# A minibinder on the surface of a ParE-like toxin

The binder covers a patch of largely hydrophobic strands on the target, bordered by a loop rich in charged residues and by the C-terminal tail. The target is a ParE-like toxin domain-containing protein from a type II toxin-antitoxin system of Gammaproteobacteria, and the binder is a helical protein of 93 residues.

Target sequence: MSGELSEAGIEVYESPVFKKALDMLCDEDVAIIEDEIDIIIANPEIGQQKRGDLSYLRVHKFSLNGQQVLLGYNWQEEKLTLHLLMKISTITPKSVARLI

Starting binder: GEEFIRALARVLGERIDLKFTKETLRRLENAETQDERDDAAFDVAMIIERAIGDDVDFADRLIEVLQAHPEDGEQFLENVRLIKRRIEEEERQ

This is the structural model for those sequences.
């Protein structure tokens, strides 16, 4: 992972999985994701912290082109690590989370 | 159902805490709101991704369990197959 310094002085890292997910998206979708990352940078505790063995993750949920997207990230020691993106599909009454 | 949860958790439990895995799968099955389903679905997907790591044979074992319970397992097959494909692509480099 390579780090990037934000305007707020927070180090931001992207996992290899997260980088590959962005590569799969068109430029317009990436721009929306980047806006949501800016929201996280401004308030890193905005995402709901997961529990148990996943407690290192927080999840920020937002809409992308009418689909719910979950951005999993870690916030510790003034470092922000962007771990993964998932789309939520509701083709039936059940939710389906899919890796991007 | 409970038979699916036990079958899937038994395999995942080799790599992820068994109690946490069972509880998370039950949260998904018992979710009453869309938000609860989304949260549990994310957690199950994360458990699966972590359990597989870079192990194609483990991913294949998961596919076998999912296919043996098609009504419950269909929702997870695409993720496991995607993870497996990414591992295979990395091994070719």
């Amino acid at each position: 992972m390579s780090g990037e310094l934000s305007e707020a002085g927070i180090e931001v890292y992207e996992s290899p999985v997260f980088k590959k997910a962005l590569d799969m998206l068109c430029d317009e979708d990436v721009a929306i994701i980047e806006d949501e990352i800016d929201i996280i940078i401004a308030n890193p505790e905005i995402g709901q912290q997961k529990r148990g063995d996943l407690s290192y993750l927080r999840v920020h949920k937002f809409s992308l082109n009418g689909q719910q997207v979950l951005l999993g990230y870690n916030w510790q020691e003034e470092k922000l690590t962007l771990h993964l993106l998932m789309k939520i599909s509701t083709i039936t009454p059940k939710s389906v989370a899919r890796l991007i | 159902g409970e038979e699916f949860i036990r079958a899937l958790a038994r395999v995942l439990g080799e790599r992820i805490d068994l109690k946490f895995t069972k509880e998370t799968l039950r949260r998904l099955e018992n979710a009453e709101t869309q938000d609860e389903r989304d949260d549990a679905a994310f957690d199950v997907a994360m458990i699966i991704e972590r359990a597989i790591g870079d192990d194609v044979d483990f991913a294949d074992r998961l596919i076998e369990v999912l296919q043996a319970h098609p009504e419950d397992g269909e929702q997870f097959l695409e993720n496991v197959r995607l993870i497996k494909r990414r591992i295979e692509e990395e091994e070719r480099q």

All structures and binding effects here are computed rather than measured, so they may be mistaken. Each trial makes one substitution in the binder and compares the result with the running best, initially the starting design.

1. Binder R37, on helix 3, grazes P93, K94 and S95 in the target's tail. What does R37K do? Predicted binding is unchanged, and R37 stays. Lysine brushes only target S95, but it keeps the positive charge, and such light contacts probably contribute little.

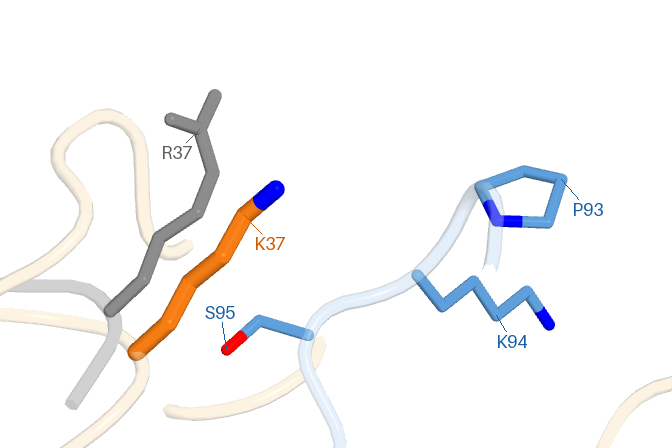
R37K near target P93, K94 and S95, with the old side chain gray, the new one orange and target residues blue. Throughout, dashed lines are the polar contacts of just the one model drawn; the text follows the consensus of the predictions, so the two can differ.

2. Binder E29, on helix 2, has no lasting contact with the target. Does reversing its charge with E29K matter? The calculation has no real preference, so E29 remains. Lysine finds no steady partner either, which likely explains the indifference.

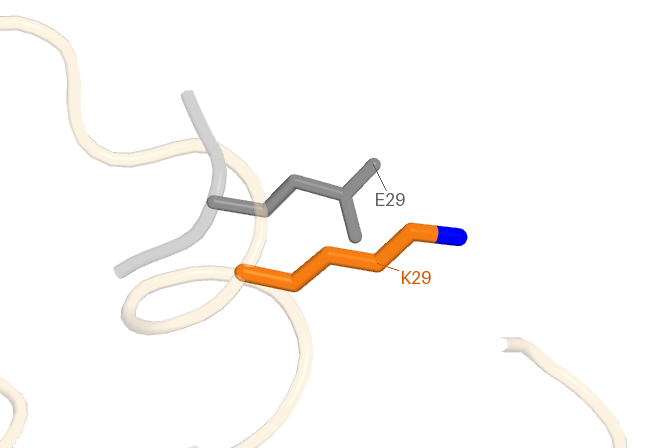
E29K, with no target residue near enough to draw.

3. Binder N79, on helix 5, hydrogen-bonds to the backbone of target A97 and L99 and rests against R98. How does N79A fare? It is about equal by the score and is not kept. Alanine gives up those bonds and lies against target L99, while binder R86 gains a hydrogen bond to the backbone of target V17. The gains may offset the losses.

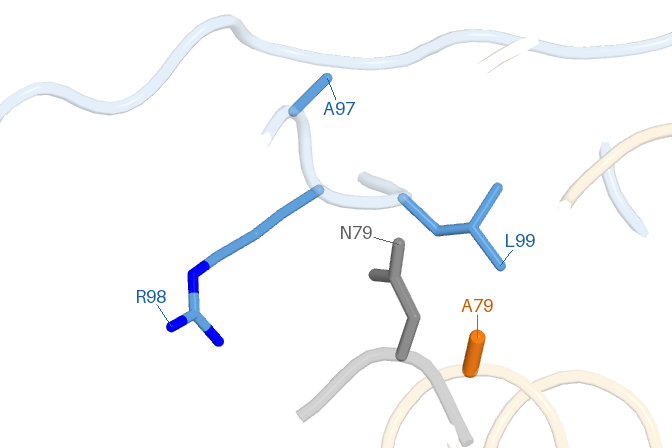
N79A beside target A97, R98 and L99.

4. Binder M46, on helix 3, sits among target L54, L57, L84 and M86. What follows from M46F? Predicted binding is essentially unchanged, leaving M46 in place. The ring keeps the leucine contacts and trades target M86 for Y56, and binder R50 gains a hydrogen bond to that tyrosine. One hydrophobic fit seems about as good as the other.

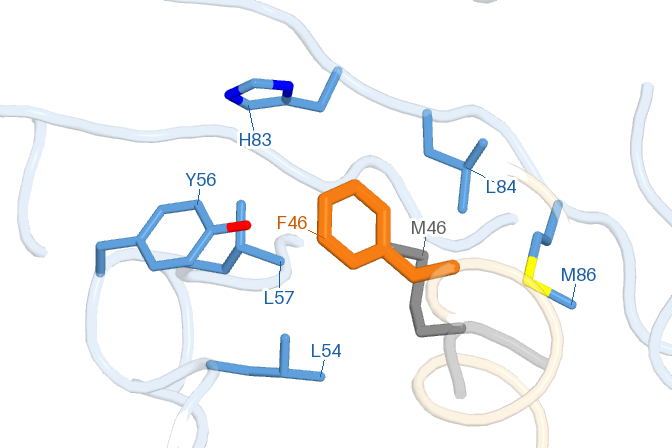
M46F among target L54, Y56, L57, H83, L84 and M86.

5. Binder R50, on helix 3, donates a hydrogen bond to the backbone of target D53 in the charged loop. What is the effect of R50Y? The calculation disfavors it, and R50 stays. Tyrosine only skims target Y56. Losing the link to the loop is the likely cost, even though binder R86 gains a hydrogen bond to the backbone of target V17.

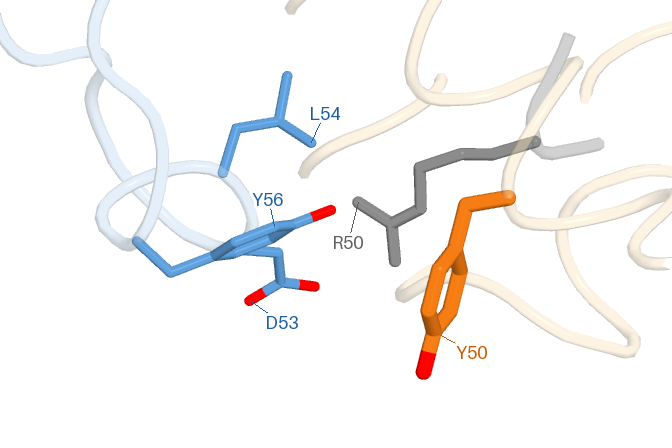
R50Y near target D53, L54 and Y56.

6. Binder D43, on helix 3, forms a salt bridge with target K50 and leans on L54. What happens with the uncharged D43N? The designs are comparable by the score, so D43 is retained. Asparagine hydrogen-bonds to target K50 and still meets L54. The binder also shifts, taking its R27 away from the like charges of target K50 and R51 and altering other contacts, so the salt bridge's own worth is hard to judge.

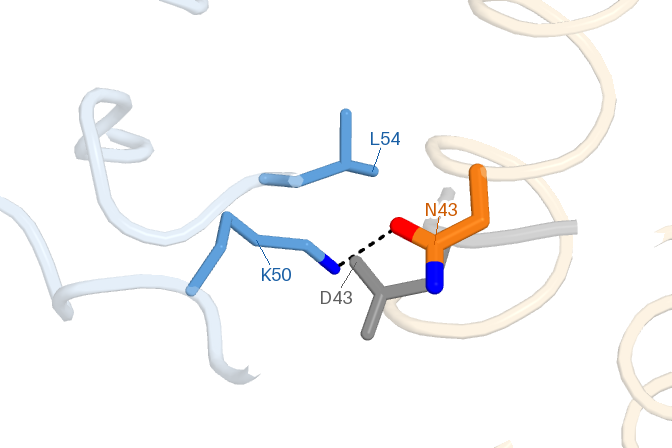
D43N beside target K50 and L54.

7. Binder I83, on helix 5, lies against target L99. Does the smaller side chain of I83V make a difference? Predicted binding is unchanged, and I83 remains. Valine scarcely reaches target L99, suggesting that close packing here is dispensable in this design.

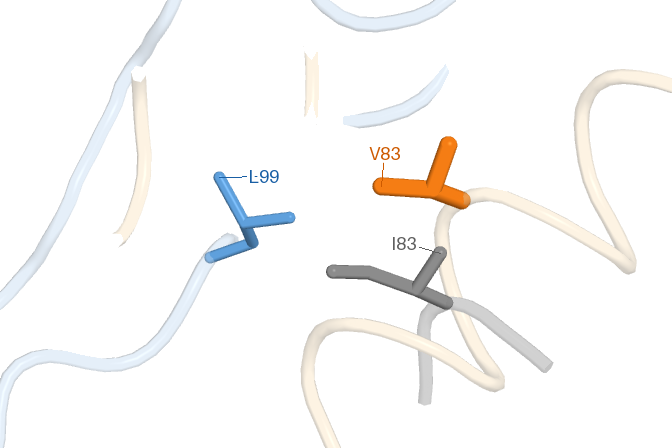
I83V next to target L99.

8. Binder M46 still contacts target L54, L57, L84 and M86. How does M46H compare? It is superior by the score and becomes the running best. Histidine stays against target L57 and L84 and hydrogen-bonds to Y56. Elsewhere, binder E49 meets target V17, and binder R50 also bonds to target Y56. That R50 bond appears with M46F too, without benefit, so the likelier advantage is a ring that both packs and makes its own hydrogen bond.

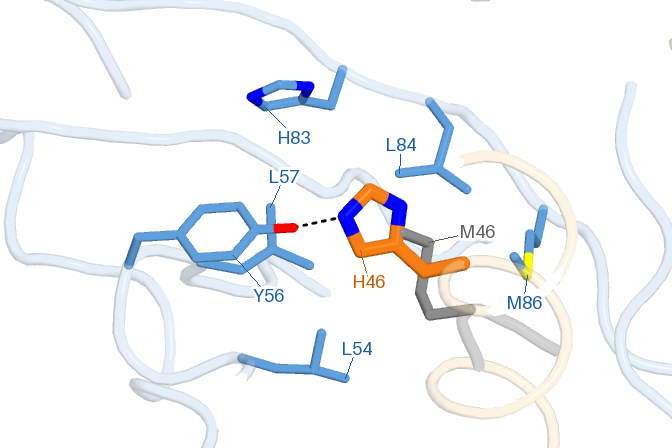
M46H among target L54, Y56, L57, H83, L84 and M86.

9. In the running best, binder D35 on helix 3 makes only glancing contact with target K61. What does D35S bring? The calculation favors neither version, and D35 stays. Serine's contact with that lysine is just as faint, so the position appears peripheral. Contacts gained elsewhere, including a hydrogen bond from binder R50 to the backbone of target D53, bring no clear benefit.

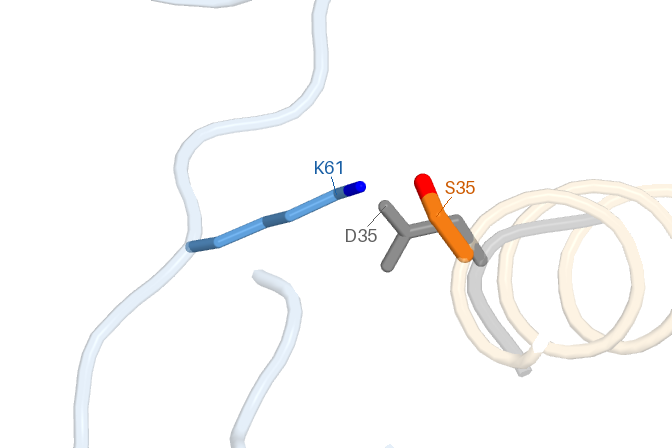
D35S near target K61.

10. Binder R86, on helix 5, rests on target K20 and hydrogen-bonds to the backbone of I100. How does R86N perform? Predicted binding is about the same, so R86 is kept. The shorter asparagine still meets target K20 but loses the bond to the end of the tail, which apparently adds little.

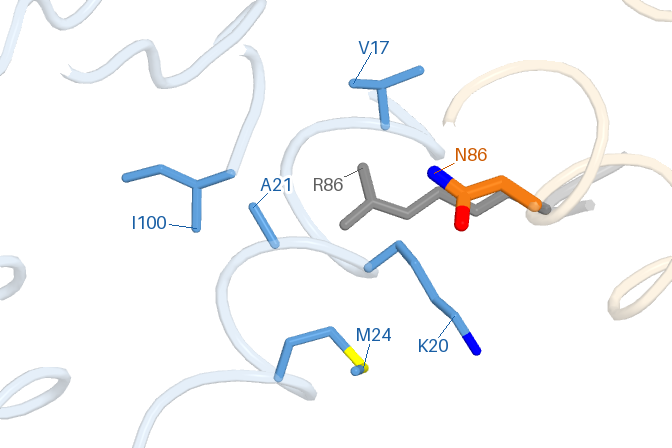
R86N with target V17, K20, A21, M24 and I100.

11. Binder E49, on helix 3, lies against target V17. What comes of E49Y? Predicted binding is improved, and Y49 joins H46 in the running best. Tyrosine spans target V17, H83 and L84 and hydrogen-bonds to H83. Binder H46 now meets target H83 as well, and binder R50 regains its bond to the backbone of target D53. An aromatic ring with a polar tip plausibly suits this partly hydrophobic site better than a carboxylate, which is costly to take out of water.

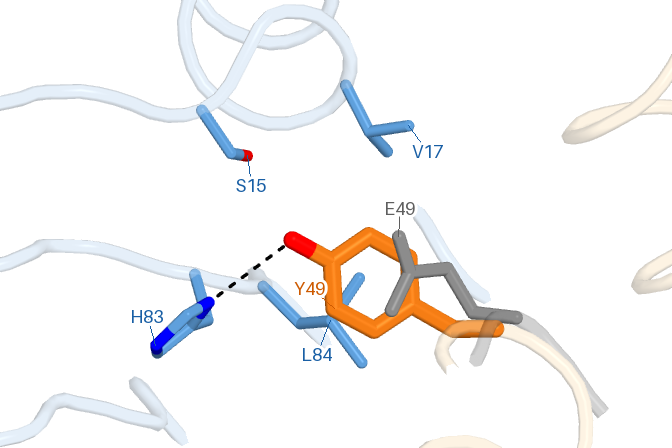
E49Y beside target S15, V17, H83 and L84.

12. Binder R50 now lies along target Y56 and hydrogen-bonds both to it and to the D53 backbone. What does R50I do? The variant is inferior by the score and is dropped. Isoleucine merely brushes target L54 and Y56, although binder Q34 gains a hydrogen bond to target S95. Taken with R50Y, this suggests that the loop suits arginine's long reach and hydrogen-bond donors.

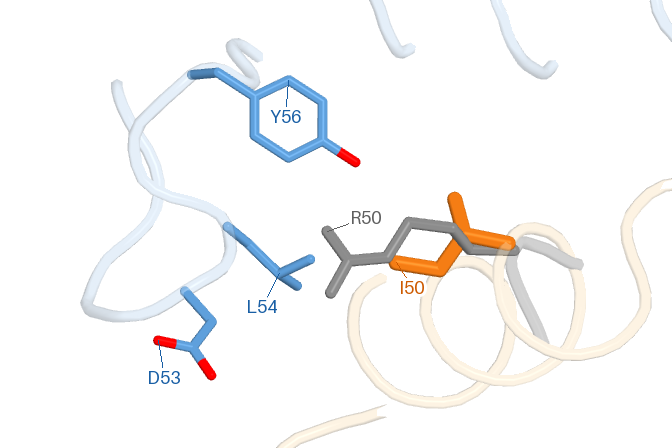
R50I near target D53, L54 and Y56.

13. Binder G1, at the N-terminus, has no stable contact with the target. Does G1S alter anything? Predicted binding is unchanged, and G1 stays. Serine likewise has no target partner, the probable reason. Binder N79 loses its bond to the backbone of target A97 at no evident cost.

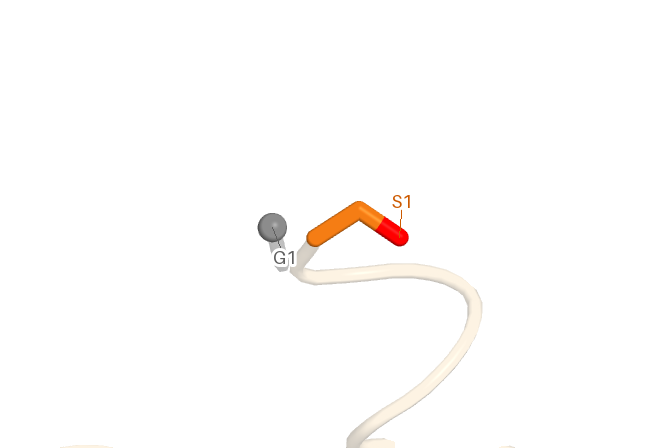
G1S, with no target residue close enough to show.

14. Binder D17 sits in a loop near target D53, which is also negatively charged. What is the result of D17N? The two designs are level by the score, so D17 remains. Asparagine removes the like-charge pairing and just grazes target D53, while binder N79 again loses its bond to target A97. Any repulsion may be weak, perhaps because water screens it.

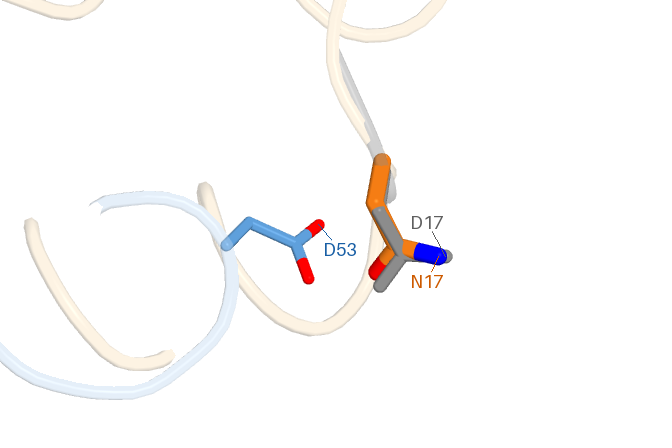
D17N next to target D53.

15. Binder N79 hydrogen-bonds to the backbone of target A97 and L99 and nestles against L99. How does N79R fare? It is strongly disfavored by the calculation and is discarded. Arginine still meets target L99 but makes neither bond. Binder Y49 also loses its hold on target H83, and binder R86 its bond to the backbone of target V17. Since alanine is tolerated in the starting design, the trouble is probably arginine's bulk or charge disturbing its neighbors, more than the loss of asparagine's bonds.

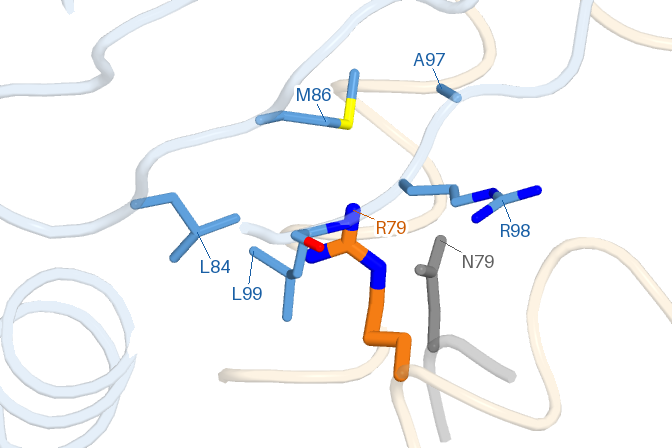
N79R among target L84, M86, A97, R98 and L99.

16. Binder Y49 covers target V17, H83 and L84, with a hydrogen bond to H83. What happens with Y49V? Predicted binding is reduced, and Y49 stays. Valine touches target L99 instead, and binder R50, N79 and R86 lose bonds to the backbone of target D53, A97 and V17, respectively. Contacts gained by binder Q34 and E90 do not make up the difference. A small hydrophobe seems unable to replace tyrosine's reach and hydroxyl.

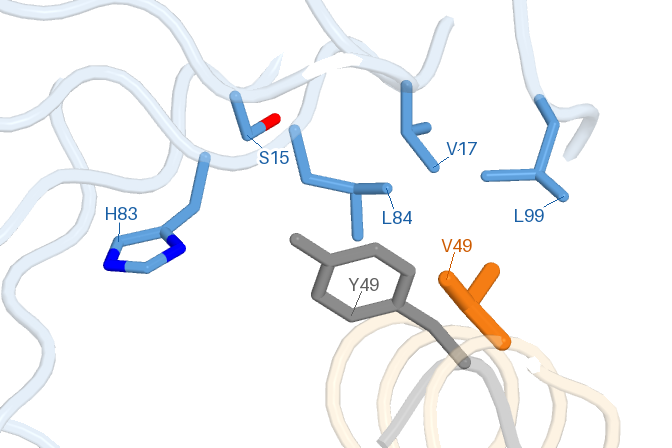
Y49V with target S15, V17, H83, L84 and L99.

17. Binder E78, on helix 5, lies against target R98 and forms a salt bridge with it. What is the effect of E78L? The calculation favors it, and L78 enters the running best. Leucine keeps the packing without the salt bridge, and binder I83 gains contact with target V17. An exposed ion pair is often worth little, so nonpolar contact with the arginine's hydrocarbon stem may serve better, though the new I83 contact could also contribute.

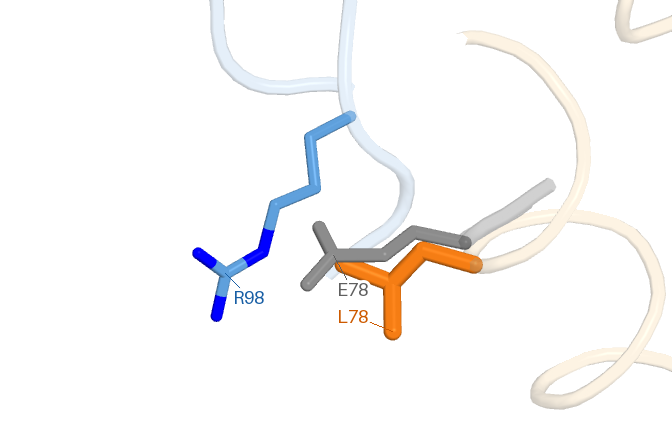
E78L beside target R98.

18. Binder F20, on helix 2, rests on G52, D53 and L54 in the target's charged loop. What follows from F20K? Predicted binding is greatly reduced, so F20 is retained. Lysine forms a salt bridge with target D53, but the ring's packing is gone and binder D43 also parts from target L54. Target K61 switches its salt bridging from binder D39 to D35 and D38. The new ion pairs apparently cannot replace a broad nonpolar face against the loop.

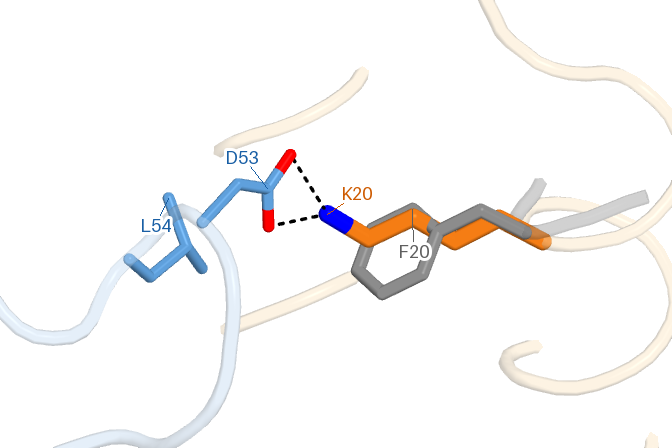
F20K near target D53 and L54, with the old binder laid onto the new pose.

19. Binder Q34, on helix 3, lightly touches target I88, S89 and S95. How does Q34W compare? It is inferior by the score, and Q34 stays. Tryptophan settles into no lasting contact with the target. So little is lost that the contacts do not explain the decline.

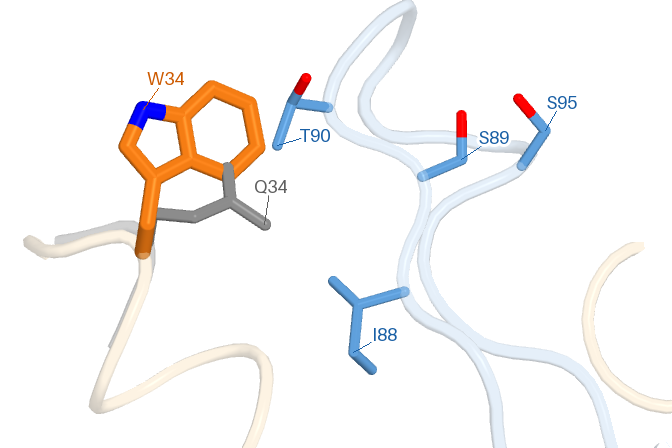
Q34W near target I88, S89, T90 and S95.

The overall best design comes from trial 17 and carries M46H, E49Y and E78L. It is far superior to the start by the score, and its interface is predicted with confidence.

Final binder: GEEFIRALARVLGERIDLKFTKETLRRLENAETQDERDDAAFDVAHIIYRAIGDDVDFADRLIEVLQAHPEDGEQFLLNVRLIKRRIEEEERQ

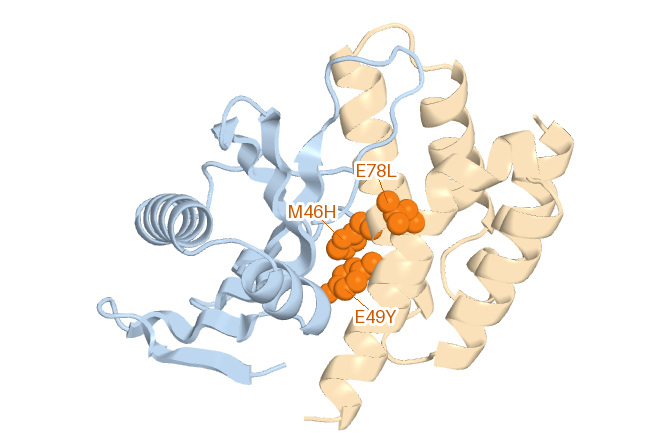
The whole final complex, with the target pale blue, the binder pale orange and the side chains changed by M46H, E49Y and E78L as orange spheres.

Against this target, the predictions favor a hydrophobic center edged by side chains that both pack and hydrogen-bond. On binder helix 3, F42 lies across target L57, V59, L70, G72, L84 and M86, although no trial tests it. Nearby, the calculation prefers histidine at binder position 46, bonding to target Y56, and tyrosine at 49, bonding to target H83 and covering V17 and L84. The purely nonpolar side chains tried at these positions do less well.

At the target's charged loop, the predictions favor phenylalanine at binder position 20 for packing and arginine at 50 to reach the backbone of target D53. Along the tail, they favor leucine over glutamate at binder position 78, against target R98, and a compact residue at 79, where asparagine and alanine are comparable.

By the calculation, the choices most to be avoided in the binder are lysine at 20 and arginine at 79, followed by tyrosine or isoleucine at 50, valine at 49 and tryptophan at 34. Modest changes at the periphery leave predicted binding about where it is. Charge matching alone is a poor guide here: at both 20 and 78, the predictions prefer a nonpolar side chain to one that forms a salt bridge.